Side-chain replacements in a nanobody directed at an acetyltransferase

The target was [ribosomal protein uS5]-alanine N-acetyltransferase.

Target sequence: MEDRSTPERLYKRSGNLIVRTAEIDDASLISGYFQANREHLKPWEPTREEAFFERTGWAQRLIKLNELHKMGLAYYCLIINAETNEMLGTVSFSNLSRFPFHACNLGYSLAKDAQGNGYMRKALRMALDYMFEVQKMHRIMAGYIPHNERSAAVLQHLGFEKEGFAKDYLLIDGQWRDHVLTSLINPNWEDK

Starting nanobody, numbered sequentially along the chain: QVQLVESGGALVQPGGSLRLSCAASGRTFSTYGMRWYRQAPGKEREWVAYINPTGIDTLYEDSVKGRFTISRDDARNTVYLQMNSLKPEDTAVYYCAALWQYHIDVEEYWGQGTQVTVSS

Modelled complex:
């Protein structure tokens, strides 16, 4: 039986990066990120309705994501440049299962102009540590489209191991896409 | 789409019990997490209980822990809320909701509610 206390929100800074829980007031920041990166992200994401790219659509979505955070069911985080306050990307955790699974799914994205700087690896390390240490996850799962070489390299670098292959796993940009399925196991799990 | 119909709401005395039911039709019931919410007159709607798609993981709002139990029967496409030791503050319209979620993509479906009144 889980305590109804609101789960701790993430805020971590390392050098020029902040990784933090998205807040209700971030609607303009997030819609701007997706507007600016619409073509860059299109091949890797489900087809989006126009409201997804609008501030008002994100205001409504953040209300729901905040509710899910309070229930411990989803965690949505932003990657921010600490010097410019520019949004560089996203990290999301979903499908959280408690006893006996202690597991969730990882998703992430990075702005086109932020690539090649090691930001995603650094940001994910901070977010993964939070999920292992604070949210007490044992297992974090991530999938990638086979030809998405950047995503594959990020996951491999972080120690994710391939566990399977899912045919026609998600409808991405109008096509059913296969995914490589990977996971990362918490090396410091403590049975309590 | 998923359609949800709650039933079982009634007038009951403090200390009594009720079982609410939420029947689902439409898409496969087993893919959804199921939730109960309630809304008292003049108050904002509040979360009460959650059960995940497999039925193993349950969560409760603090004021109902130990008194309310959520369960699901996938063969009947039904979720239940067993409410015991009812108090006047449990008076509300109770709503069933189905949740499907993948990262930032959320689908929710809501029933129209059933009235529970706890009064001496």

All structures and outcomes here were computed predictions, untested by experiment.

The first variant combined I56->V + D57->P in CDR2. I56 had rested on target F101, while D57 lay against target R98 and hydrogen-bonded to its backbone. Predicted affinity fell sharply, and the starting nanobody remained the working design. No reliable binding arrangement emerged. Proline cannot reproduce that hydrogen bond and may have distorted the loop, although valine could have shared the blame.

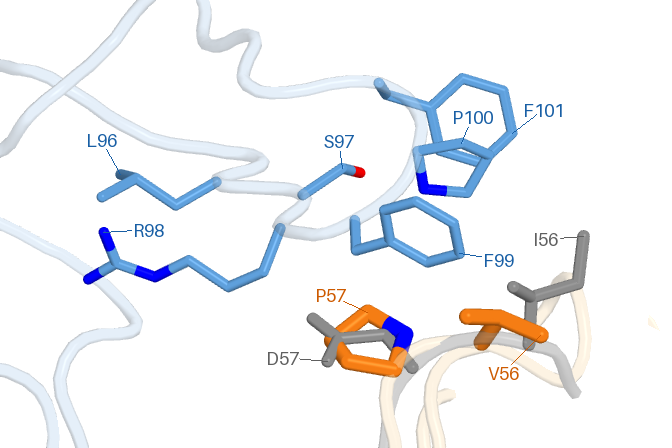
I56->V + D57->P overlaid on the earlier pose near target R98 and F101, with old side chains gray, new ones orange and target residues blue. Here and below, any dashes link polar atoms that lie close in one sampled model; some don't hold up in repeat predictions, and the text doesn't count them.

Next came L59->I + Q101->V. L59 in CDR2 had grazed target M71 and L73, and Q101 in CDR3 had leaned on target L68. Predicted affinity was essentially unchanged, and neither replacement was kept. Both new side chains had the same partners as before, suggesting that the glutamine amide added little in this pose.

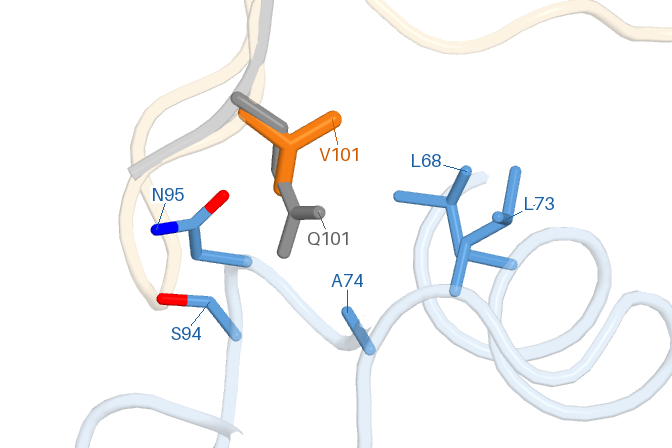
Q101->V beside target L68, L73 and A74.

I56->L + D105->N altered the isoleucine touching target F101 and a CDR3 aspartate that formed a salt bridge with target R48. The pair was expected to hurt binding and was dropped. Leucine met target P100 instead, and asparagine held R48 through a hydrogen bond. Losing the charge attraction was a plausible cost, inseparable here from the shifted hydrophobic contact.

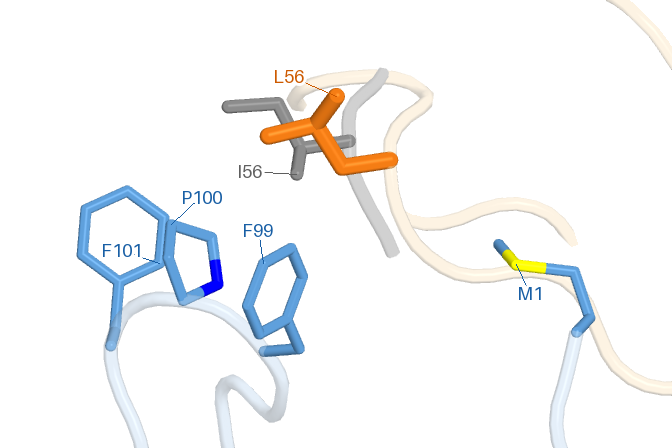
I56->L near target P100 and F101.

In D57->Q + I104->L, the aspartate had bonded to the target's R98 backbone, and I104 in CDR3 had sat among target F52, W58 and Y76. Predicted affinity held about level, so the working design stood. Glutamine preserved the hydrogen bond. Leucine kept the aromatic neighbors and a backbone bond to target R61, and also reached target F34, while binder R35 lost touch with target M71. Both replacements apparently did much the same job as the originals.

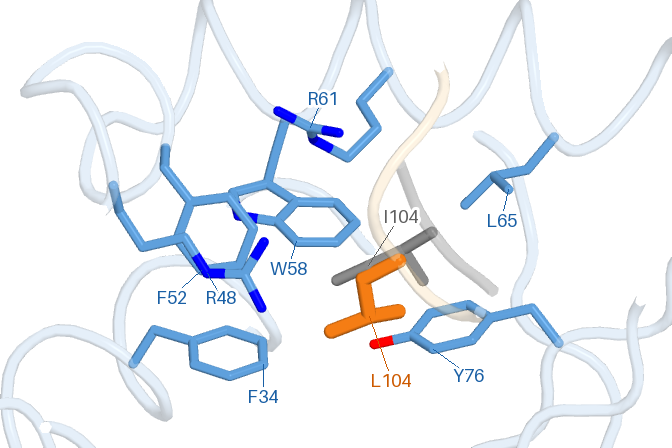
I104->L among target F34, F52, W58 and Y76.

Two tyrosines changed in Y50->F + Y102->H. Y50 in CDR2 had contacted target M71 and L73, and Y102 in CDR3 had contacted target L170. Predicted affinity fell, and both tyrosines stayed. Phenylalanine retained only L73, while histidine still met L170. Nearby, binder H103 lost its hydrogen bond to target S94 and its packing against S92 and N105. These losses may have outweighed new hydrophobic contacts made by binder I104 and V106.

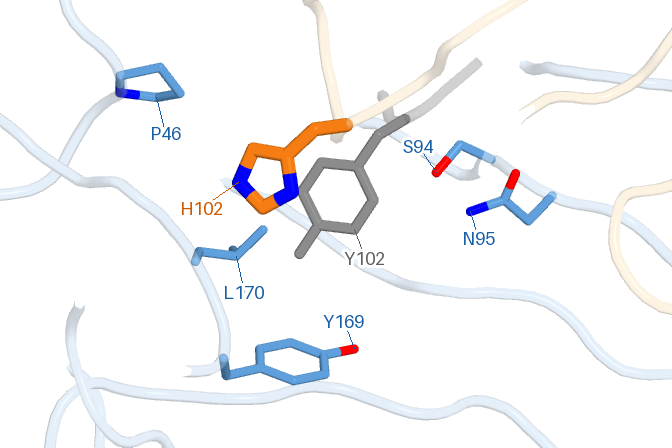
Y102->H near target Y169 and L170.

L59->Q + Q101->F returned to the leucine skimming target M71 and L73 and the glutamine against target L68. This variant was expected to hurt and was set aside. Binder Q59 reached target R4 and bonded to the M71 backbone, and the phenylalanine spread across target L68, L73, A74 and S94. However, binder D57 lost its bond to target R98, and binder E108 its packing against target K64. The added contacts may have come at the expense of more useful ones.

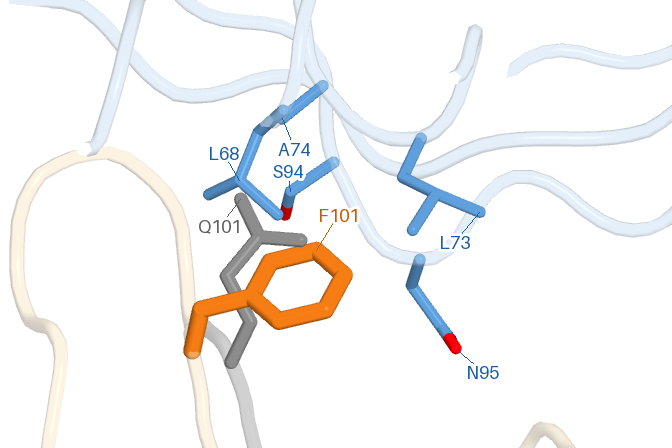
Q101->F beside target L68, L73, A74 and S94.

E108->D shortened a CDR3 side chain that had lain against target K64 and formed a salt bridge with it, close to the negative charge of target E67. Predicted affinity rose, and this became the working design. Aspartate kept the K64 interactions without crowding E67, which probably eased repulsion. The whole pose also shifted. Binder W100 gained target P46 and L170, and the backbone of binder Q101 bonded to target S94, while binder R35 and Y50 left target M71. The benefit may therefore have extended beyond the local charges.

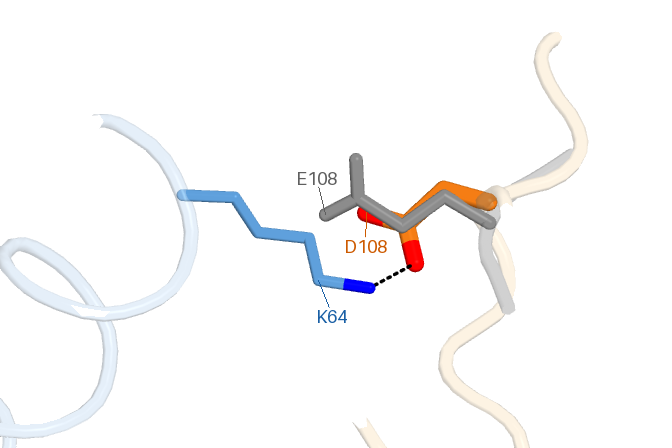
E108->D at target K64, with the old binder overlaid on the new pose.

H103->Q replaced a CDR3 histidine that now rested on target P46. The result was a large fall in predicted affinity, and histidine was retained. The variant could not be placed on the target with confidence. The ring's contact with proline may have mattered in this particular design, but the contacts offered no firm explanation.

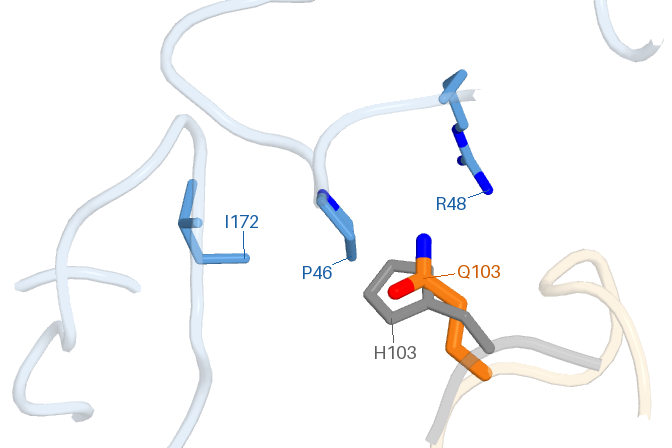
H103->Q near target P46, R48 and I172.

I104->Y + D105->V changed neighbors that had moved with the pose. I104 now touched target L65, A74, Y76 and S94. D105 lay among target F52, W58 and Y76, with a hydrogen bond to Y76 and a salt bridge to R48. The pair was expected to hurt badly and was discarded, having yielded no dependable pose. Tyrosine may have been too bulky, and valine could make neither of those polar interactions, but the effects were not separated.

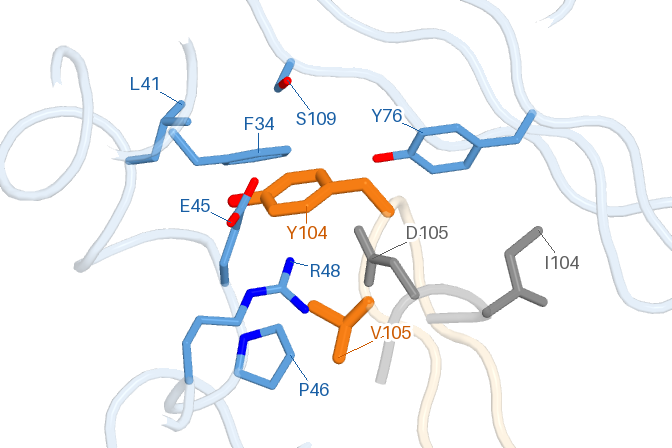
I104->Y + D105->V overlaid on the earlier pose near target F34, R48 and Y76.

In T54->N + E107->D, the CDR2 threonine had lacked a steady partner, while the CDR3 glutamate had formed a salt bridge with target R61 near the like-charged target E49. Predicted affinity rose, and both replacements entered the working design. N54 only brushed target S97 and F101. D107 kept the bridge and was no longer close to E49. Reduced repulsion again seemed likely, though a contribution from N54 could not be excluded.

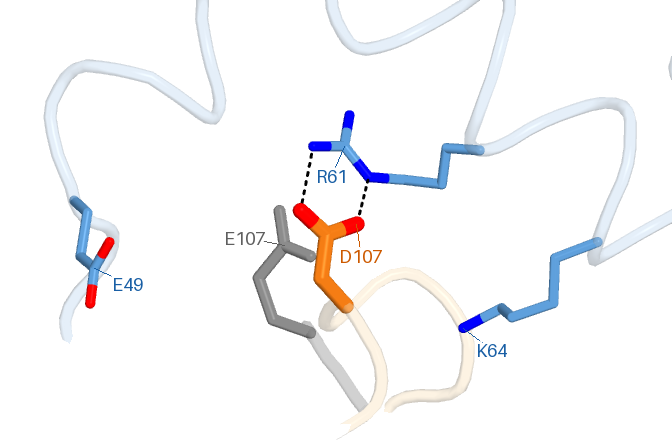
E107->D with target E49, R61 and K64.

L59->W + H103->Q changed the leucine then lying on target L73 and the histidine on target P46. Together they were expected to help, and both were carried forward. Tryptophan spanned target L73 and R98, while glutamine touched target P46 and R48 and hydrogen-bonded to the P46 backbone. Binder N52 gained a bond to the target's L96 backbone, although binder R35 lost a salt bridge to target E67. Since H103->Q alone had fared poorly, its effect apparently depended on context. The broad indole may have steadied the interface, but N54 and D107 had also arrived in between.

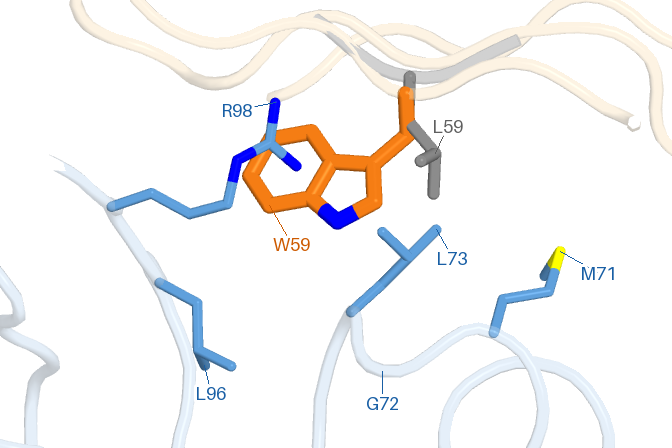
L59->W beside target L73 and R98.

I104->G removed the side chain nestled against target L65, A74, Y76 and S92. Predicted affinity fell steeply, leaving the working design unchanged. No convincing complex was found. Glycine presumably left this largely hydrophobic pocket empty and made CDR3 more flexible.

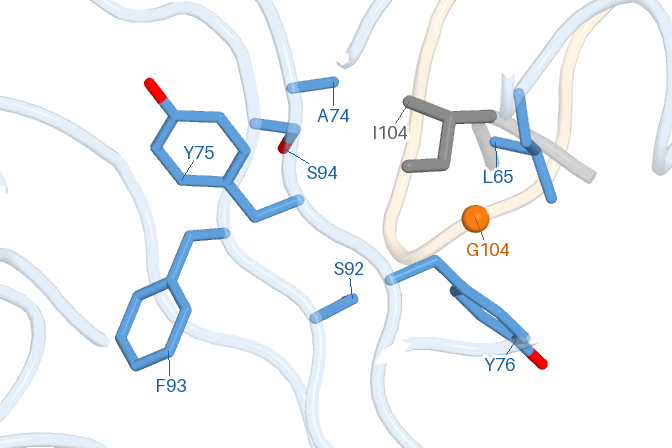
I104->G among target L65, A74, Y76 and S92.

D57->A trimmed the aspartate that contacted target S97 and R98 and bonded to the R98 backbone. This was expected to hurt greatly and was rejected. Alanine merely grazed target L96. Despite some new contacts elsewhere, hydrogen bonds from binder Y37, N52 and T58 to target E67, L96 and R98, respectively, disappeared. Given the earlier tolerance of glutamine, position 57 seemed to need hydrogen bonding more than negative charge.

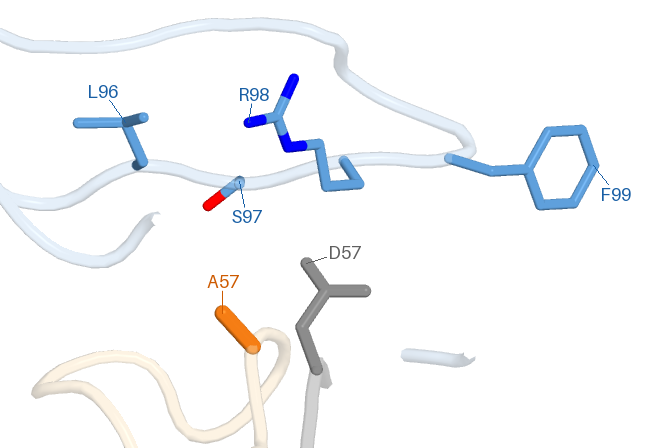
D57->A near target L96, S97 and R98.

N52->D + L99->I involved the CDR2 asparagine bonded to the target's L96 backbone and a CDR3 leucine resting on target L68. Predicted affinity fell far below that of the working design, and neither was adopted. Without a trustworthy pose, the cause remained uncertain. Aspartate lacks the amide's hydrogen-bond donor, and isoleucine branches closer to the backbone, so either could have spoiled the fit.

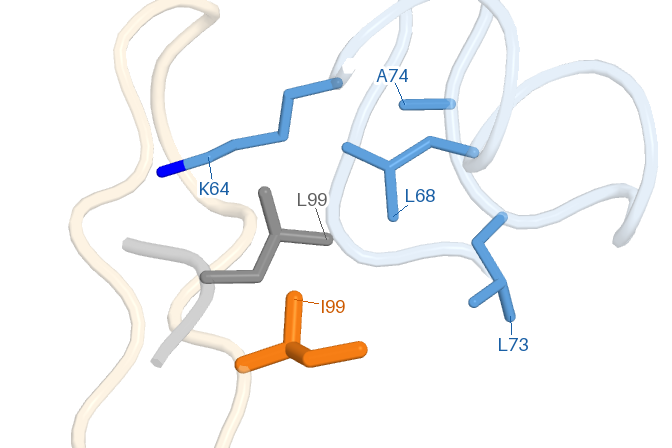
L99->I near target K64, L68 and L73.

T58->N changed a CDR2 residue whose backbone hydrogen-bonded to target R98. Predicted affinity scarcely moved, and threonine stayed. Asparagine made the same bond, as would be expected of an interaction that did not use the side chain.

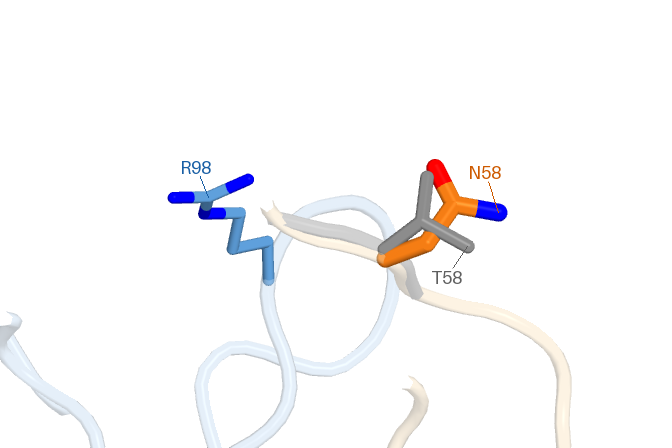
T58->N beside target R98.

The best design overall carried T54->N + L59->W + H103->Q + E107->D + E108->D. Its predicted affinity was far above that of the starting nanobody, and its interface was modelled with confidence.

Final sequence: QVQLVESGGALVQPGGSLRLSCAASGRTFSTYGMRWYRQAPGKEREWVAYINPNGIDTWYEDSVKGRFTISRDDARNTVYLQMNSLKPEDTAVYYCAALWQYQIDVDDYWGQGTQVTVSS

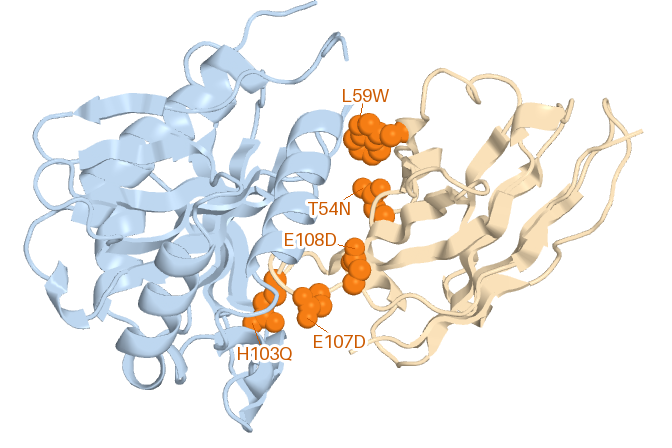
The final complex, with the target pale blue, the binder pale orange and the replaced side chains as orange spheres.

The predictions favored a binder that engaged this target through both CDR3 and CDR2. In CDR3, they favored an aliphatic side chain at 104 against target L65, A74 and Y76, and aspartate at 105 to pair with target R48 and bond to Y76. Short acids at 107 and 108 reached target R61 and K64 while staying clear of E49 and E67. In CDR2, the preference was for a hydrogen-bonding side chain at 57, and possibly asparagine at 52, along the target backbone from L96 to R98. Tryptophan at 59 and glutamine at 103 were favored as a pair. The changes to avoid were stripping the side chain from 57 or 104 and, less certainly because they came in pairs, neutralizing 105, putting proline at 57, or placing large aromatics at 101 or 104.